An arginine on one helix sits at the centre of this site, its side chain and backbone both within a nanobody's reach. The target is an HTH cro/C1-type domain-containing protein from an unclassified Phenylobacterium, possibly just one domain of it. All structures and changes in binding here were computed, not measured.

Target: MTQDPIDVVIGEAVRARRIEIGVSQNALAKALGLSFQQIQKYELGGNRIATSRLIHIARVLQCKITDFIPEDDR

Starting nanobody: QVQLQESGGGLVQAGGSLRLSCAASGYTISNNFMGWYRQAPGKEREFVAAILRFGRTRYADSVKGRFTISRDNAKNTVYLQMNSLKPEDTAVYYCAADDLGADDFAYWGQGTQVTVSS

Backbone model:
């Protein structure tokens, strides 16, 4: 597996925030017009999340894109 | 097969401290996303703290600066250090563990009661 560690960290942060506020993977997918499987791949770092998509995710999850970025890279 | 067992709860005066432990069996806590939740009588269960796979931590606003989540991989145990406790912190505290194939936390402990007297 040649996953970029940054994509894994970002995906994990998305998953953590989603679970924190009680949003299901299906609900997040619906809000973004994506499949539930696409959300799962994002959360595992299996697909890179384009910056525009990450902004939309942050809006749905009621947070800022910087909440998904490692502290050291803000 | 996966079991999470919380301990360390009890009665404490406001301003006091407690450390909760969550011992895991059938589940390796290192490099896994785990969290603490709490539920007061008549209320919905709410997020308290999480430790992500690579050590990043997250906290509910109501506990930031007072609570610290940590883990000891050698003991396969996650901790919640709770300082400056308030009566509002009174609840049953639950440990939860992630399974990446699941929508939500897949495994939950039985809970440990924390009671903070005024």
């Amino acid at each position: 597996m040649t996953q970029d560690p940054i994509d894994v960290v970002i995906g994990e942060a998305v998953r953590a925030r989603r679970i924190e506020i009680g949003v299901s993977q299906n609900a997040l997918a619906k809000a973004l017009g994506l499949s539930f499987q696409q959300i799962q791949k994002y959360e595992l770092g299996g697909n890179r999340i384009a910056t525009s998509r990450l902004i939309h995710i942050a809006r749905v999850l009621q947070c800022k894109i910087t909440d998904f970025i490692p502290e050291d890279d803000r | 097969q996966v079991q999470l067992q919380e301990s360390g709860g009890g009665l404490v005066q406001a301003g006091g401290s407690l450390r909760l432990s969550c011992a895991a069996s059938g589940y390796t806590i290192s490099n896994n996303f785990m969290g603490w939740y709490r539920q007061a009588p008549g209320k919905e269960r709410e997020f308290v703290a999480a430790i992500l796979r690579f050590g990043r931590t997250r906290y509910a606003d109501s506990v930031k600066g007072r609570f610290t989540i940590s883990r000891d991989n050698a003991k396969n145990t996650v901790y919640l250090q709770m300082n400056s406790l308030k009566p509002e912190d009174t609840a049953v505290y639950y440990c939860a563990a992630d399974d990446l194939g699941a929508d939500d936390f897949a495994y939950w402990g039985q809970g440990t009661q924390v009671t903070v007297s005024s």

Numbering is sequential along each chain, and substitutions are always in the binder. That arginine is target R15, on a helix face shared with E12, A16, I19 and E20.

The first mutant combined R to K at position 53 in CDR2 with D to T at 98, L to V at 100 and D to L at 103 in CDR3. R53 had contacted target E12, and L100 target L44, while D98 and D103 formed salt bridges with target R15 and R18. The prediction said to drop it, with far weaker binding. No reliable pose emerged, plausibly because both aspartates were gone.

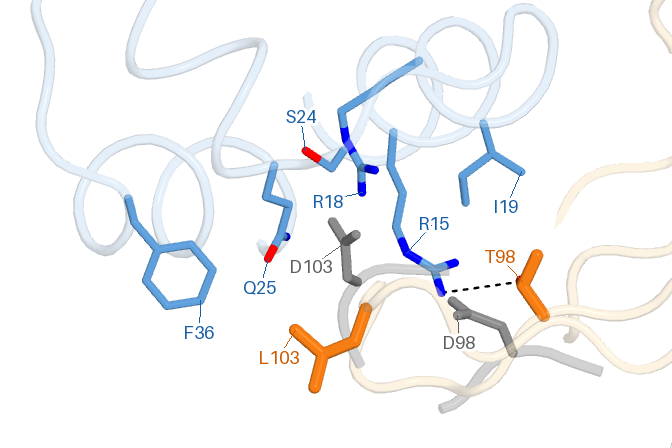
D to L at 103 and D to T at 98 near target R15 and R18, with old side chains gray, new ones orange and target residues blue. Each close-up shows one of several predicted models, with close polar atoms joined by dashes; the text goes by what most predictions agree on, which may be fewer bonds.

Next came F to M at position 33 in CDR1 and F to Y at 105 in CDR3, where the rings had rested on target A16 and I19 respectively. Predicted affinity far exceeded the start's, making this the best design so far. The partners stayed the same, so contacts don't explain the gain, though flexible methionine may fit better against the small alanine. Both substitutions were carried forward.

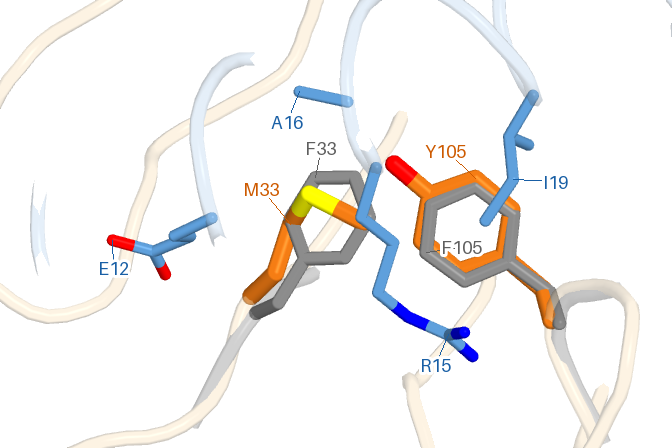
F to M at 33 and F to Y at 105, with target A16 and I19.

M to I at position 33 was paired with F to S at 54 in CDR2. M33 had touched target A16, and F54 target V8 and V9. The model put affinity far lower than before. I33 reached target E12, R15 and A16, while S54 left the valines and only grazed E12. Branching at 33 or lost hydrophobic cover could be responsible.

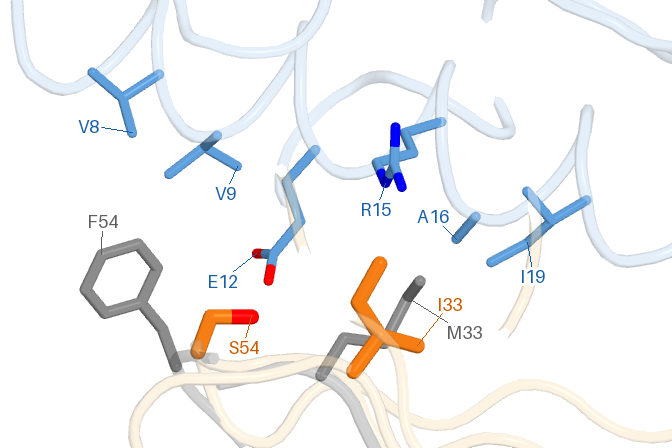
M to I at 33 and F to S at 54, with target V8, V9 and A16.

Another mutant took R to E at position 56 and R to Q at 58 in CDR2, plus D to Y at 103 and D to M at 104. R56 had hydrogen-bonded to target D67's backbone, R58 and D103 had paired with target E20 and R18, and D104 was peripheral. It showed a large predicted loss and no dependable pose, perhaps from removing two salt bridges.

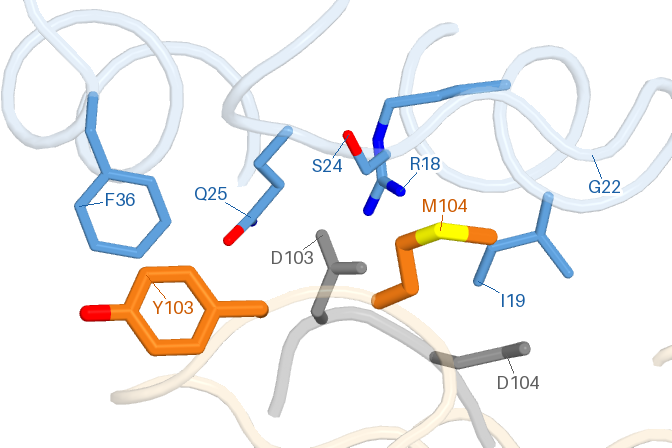
D to Y at 103 and D to M at 104, with target R18, I19 and Q25.

R to Y at position 56 came with D to H at 104. R56 had also sat near the like-charged target R74, and D104 had brushed target R15 and I19. The computed verdict was no real gain or loss. Y56 packed against target V9 and P70, and binder R58 took over the D67 hydrogen bond, which may have compensated.

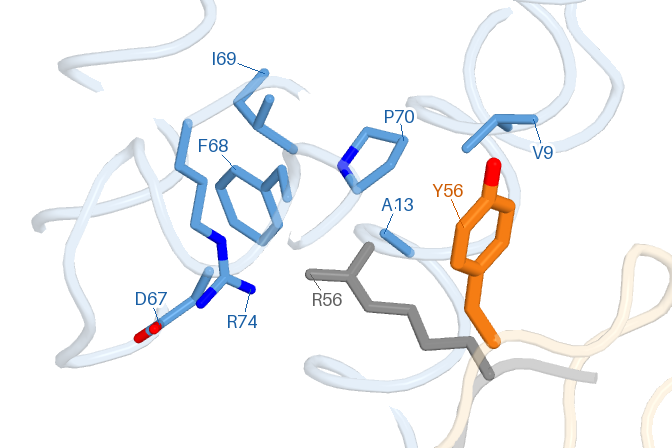
R to Y at 56, with target V9, D67, P70 and R74.

Then came L to V at position 52, R to F at 56, R to D at 58 and G to R at 101. L52 had lain against target E12 and A16, the arginines had held target D67 and E20, and G101 had skimmed target Q40. Predicted affinity trailed the best design so far badly, without a credible pose. An aspartate facing E20 would probably be repelled.

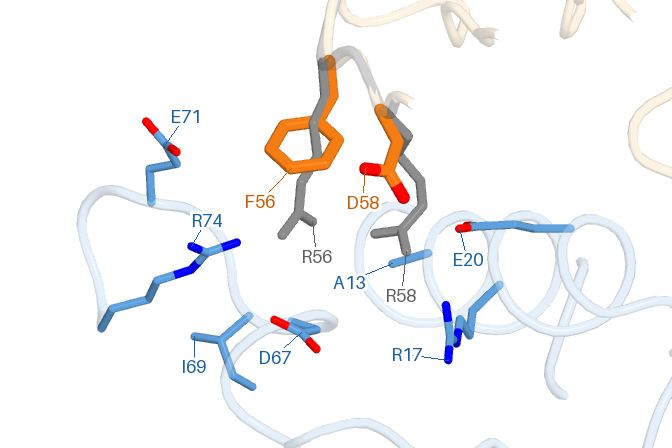
R to D at 58 and R to F at 56, laid onto the earlier pose, with target R17, E20 and D67.

R to I at position 56 joined L to G at 100, A to P at 102 and D to P at 103. The old residues had contacted target D67, L44, R15 and R18 respectively, D103 also reaching S24 and Q25. The model left affinity about where it was. I56 met target P70 and the prolines made little contact, but the G100 and G101 backbones and D104's carboxylate engaged target R15, apparently making up the difference.

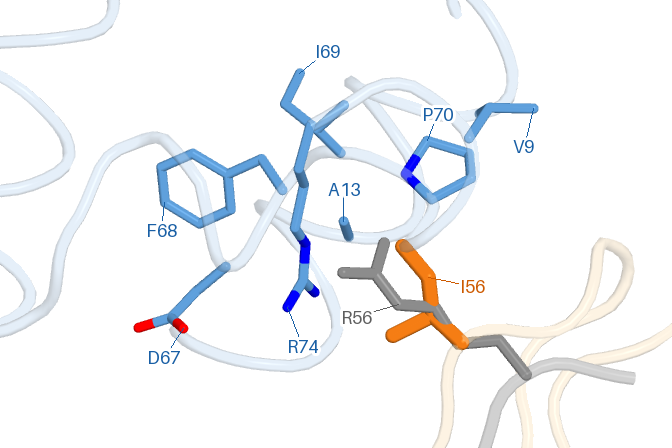
R to I at 56, with target D67, P70 and R74.

R to Y at position 58 and L to I at 100 replaced the partners of target E20 and L44. The predicted result was a large loss. I100 still touched L44, while Y58 found target A16 and the D67 backbone. The missing salt bridge to E20 seems the likelier cause.

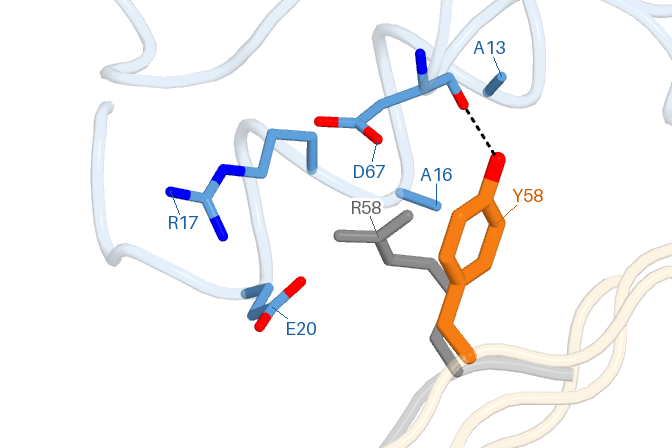
R to Y at 58, with target A16, E20 and D67.

The next mutant had M to Y at position 33, Y to N at 59, D to Q at 98 and A to Y at 102. M33 had packed against target A16, Y59 had grazed target E20, and D98 and A102 had held target R15. This was one to drop, predicted to bind far worse. It had no convincing pose, possibly through crowding at A16 and lost charge pairing at R15.

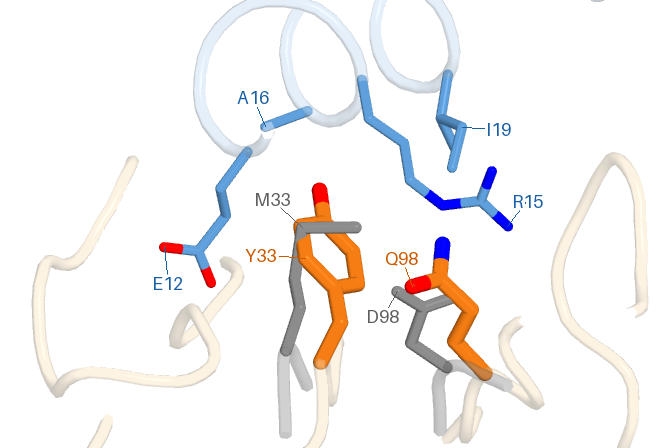
M to Y at 33 and D to Q at 98, with target R15 and A16.

L to T at position 52, R to I at 53, R to K at 58 and D to F at 98 followed. L52 had covered target E12 and A16, and the others had formed salt bridges with target E12, E20 and R15. Expected affinity fell well short of the best design so far, and the pose was uncertain. Disturbing three charge pairs was probably too much.

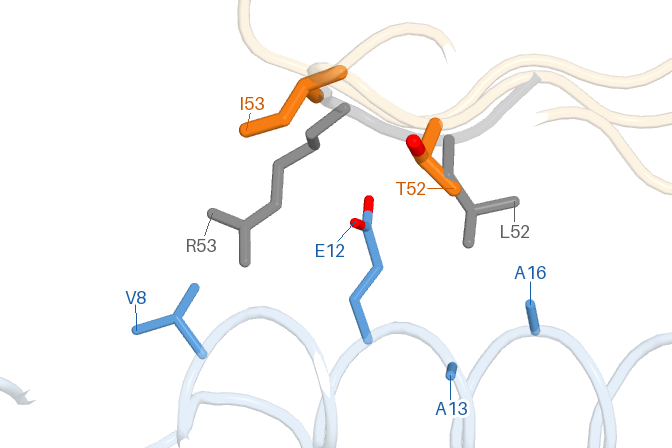
R to I at 53 and L to T at 52, laid onto the earlier pose, with target E12 and A16.

R to M at position 53, R to F at 58, Y to G at 59 and L to F at 100 replaced the partners of target E12, E20 (both 58 and, faintly, 59) and L44. The model suggested much lower affinity and settled on no pose. Both glutamates had lost their counter-charges, a likely reason.

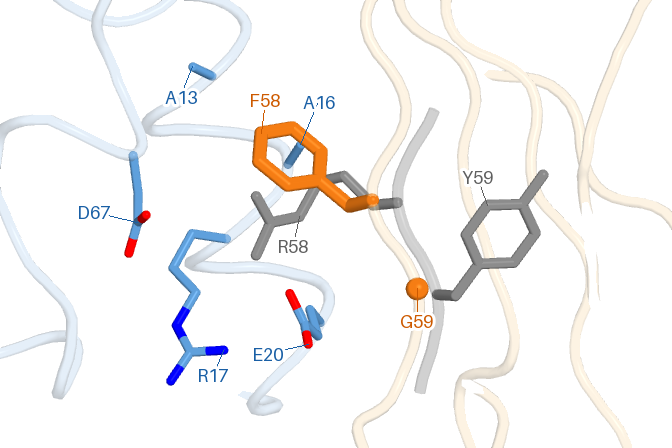
R to F at 58 and Y to G at 59, with target R17 and E20.

F to H at position 54, R to M at 56, D to Q at 103 and Y to R at 105 came together. The old residues had touched target V8 and V9, D67, R18 and I19 respectively. Predicted affinity dropped sharply. H54 kept the valines and M56 gained hydrophobic contacts, but Q103 let go of R18, which binder D104 picked up. R105 left I19 and sat near target R15, where its charge may have hurt.

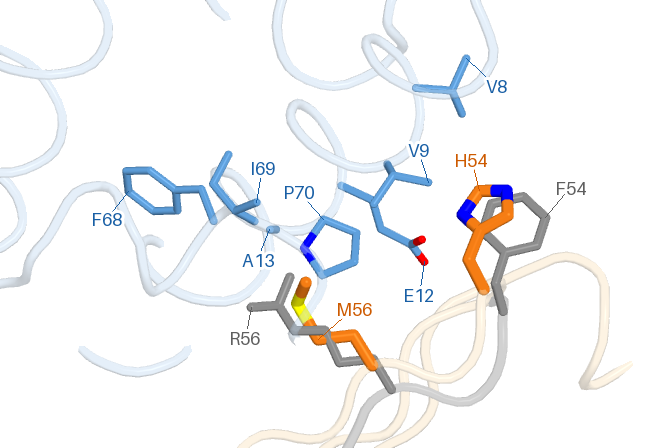
F to H at 54 and R to M at 56, with target V8, V9, I69 and P70.

Another mutant combined F to S at position 54, R to Q at 56, D to Y at 99 and L to G at 100. F54 had covered target V8 and V9, R56 had bonded to D67, D99 had brushed R15, and L100 had touched L44. It was a keeper, predicted to bind better, and all four were carried forward. S54 kept target V9 and made a backbone hydrogen bond to E12, Q56 touched only lightly, and Y99 had no steady partner. Binder G101 gained a backbone bond to target Q25. Less repulsion from target R74 or a more pliable CDR3 may have helped.

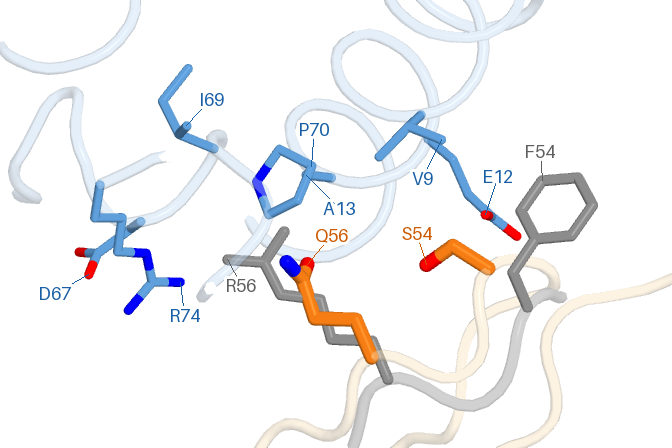
R to Q at 56 and F to S at 54, with target V9, E12 and R74.

On that background came R to K at position 58, D to K at 98, D to W at 103 and D to Q at 104. The first three had paired with target E20, R15 and R18, while D104 was marginal. Predicted affinity lagged far behind the best design so far, with no trustworthy pose. Stripping CDR3's acids and pointing lysine at R15 probably spoiled the charge match.

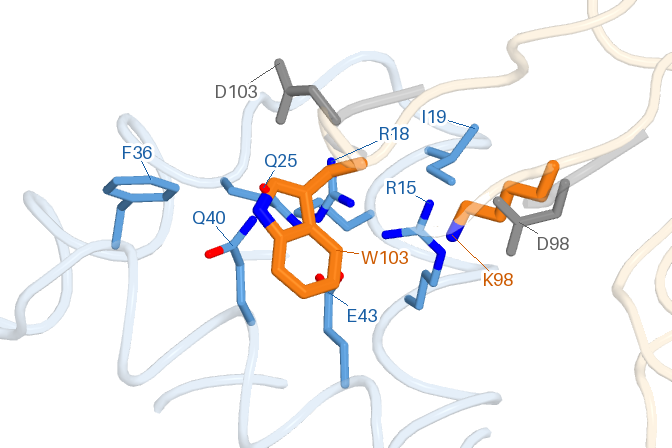
D to W at 103 and D to K at 98, laid onto the earlier pose, with target R15 and R18.

S to H at position 54, Q to T at 56, A to P at 102 and D to G at 104 were tried next. S54 and A102 had made backbone bonds to target E12 and R15, and the others only light contacts. The model left affinity far lower. Both bonds vanished, as did those from binder G101 and D103 to target Q25 and R18, suggesting a shifted CDR3.

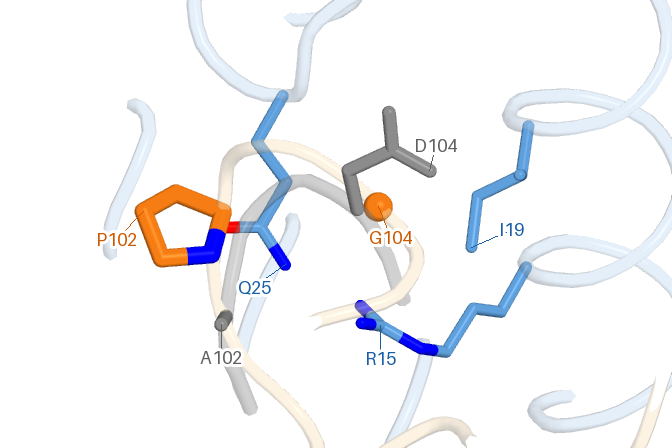
A to P at 102 and D to G at 104, with target R15 and Q25.

M to I at position 33 was combined with A to P at 102, replacing contacts with target A16 and R15. The computed outcome was a large loss. I33 spread onto target E12, and CDR3 lost backbone bonds to target R15, R18 and Q25, despite new salt bridges from D104. Proline at 102 had been tolerated in a different loop, whereas both I33 mutants fared badly, though neither isolated that substitution.

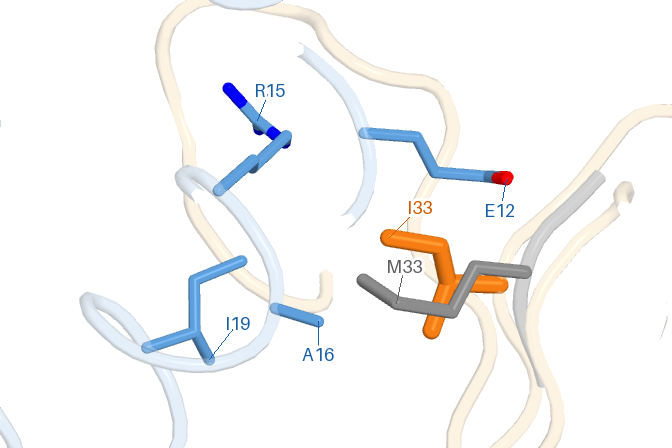
M to I at 33, with target E12, R15 and A16.

The best design overall carried M33, S54, Q56, Y99, G100 and Y105. It had a confidently modelled interface and was predicted to bind far better than the start.

Final nanobody: QVQLQESGGGLVQAGGSLRLSCAASGYTISNNMMGWYRQAPGKEREFVAAILRSGQTRYADSVKGRFTISRDNAKNTVYLQMNSLKPEDTAVYYCAADYGGADDYAYWGQGTQVTVSS

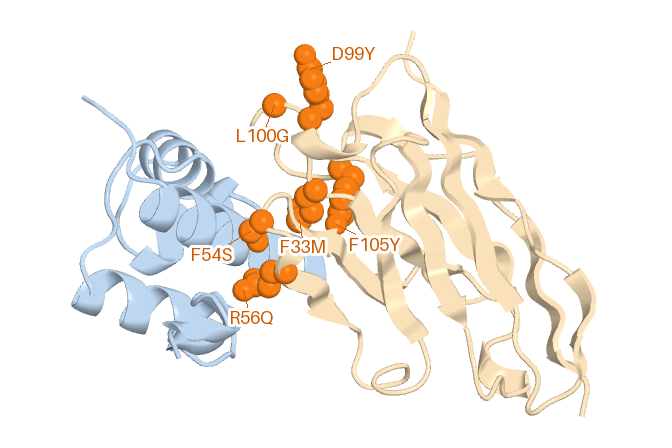
The final complex, target pale blue and binder pale orange, with side chains that differ from the start as orange spheres.

Every mutant changed several positions, so individual preferences remain inferences. The predictions favor matched charges along the target helix: binder R53 and R58 against target E12 and E20, and binder D98 and D103 against target R15 and R18. They also favor hydrophobic packing, with binder M33 and L52 over target A16, F47 against target E20, and Y105 on target I19. Small residues at 100 to 102 suit a CDR3 that hydrogen-bonds through its backbone, and position 56 accepts several uncharged side chains. The predictions argue against replacing R58 or D98, branching or bulk at 33, and adding positive charge near target R15. Losing D103 or putting proline at 102 was tolerated only when the loop found other ways to hold target R15.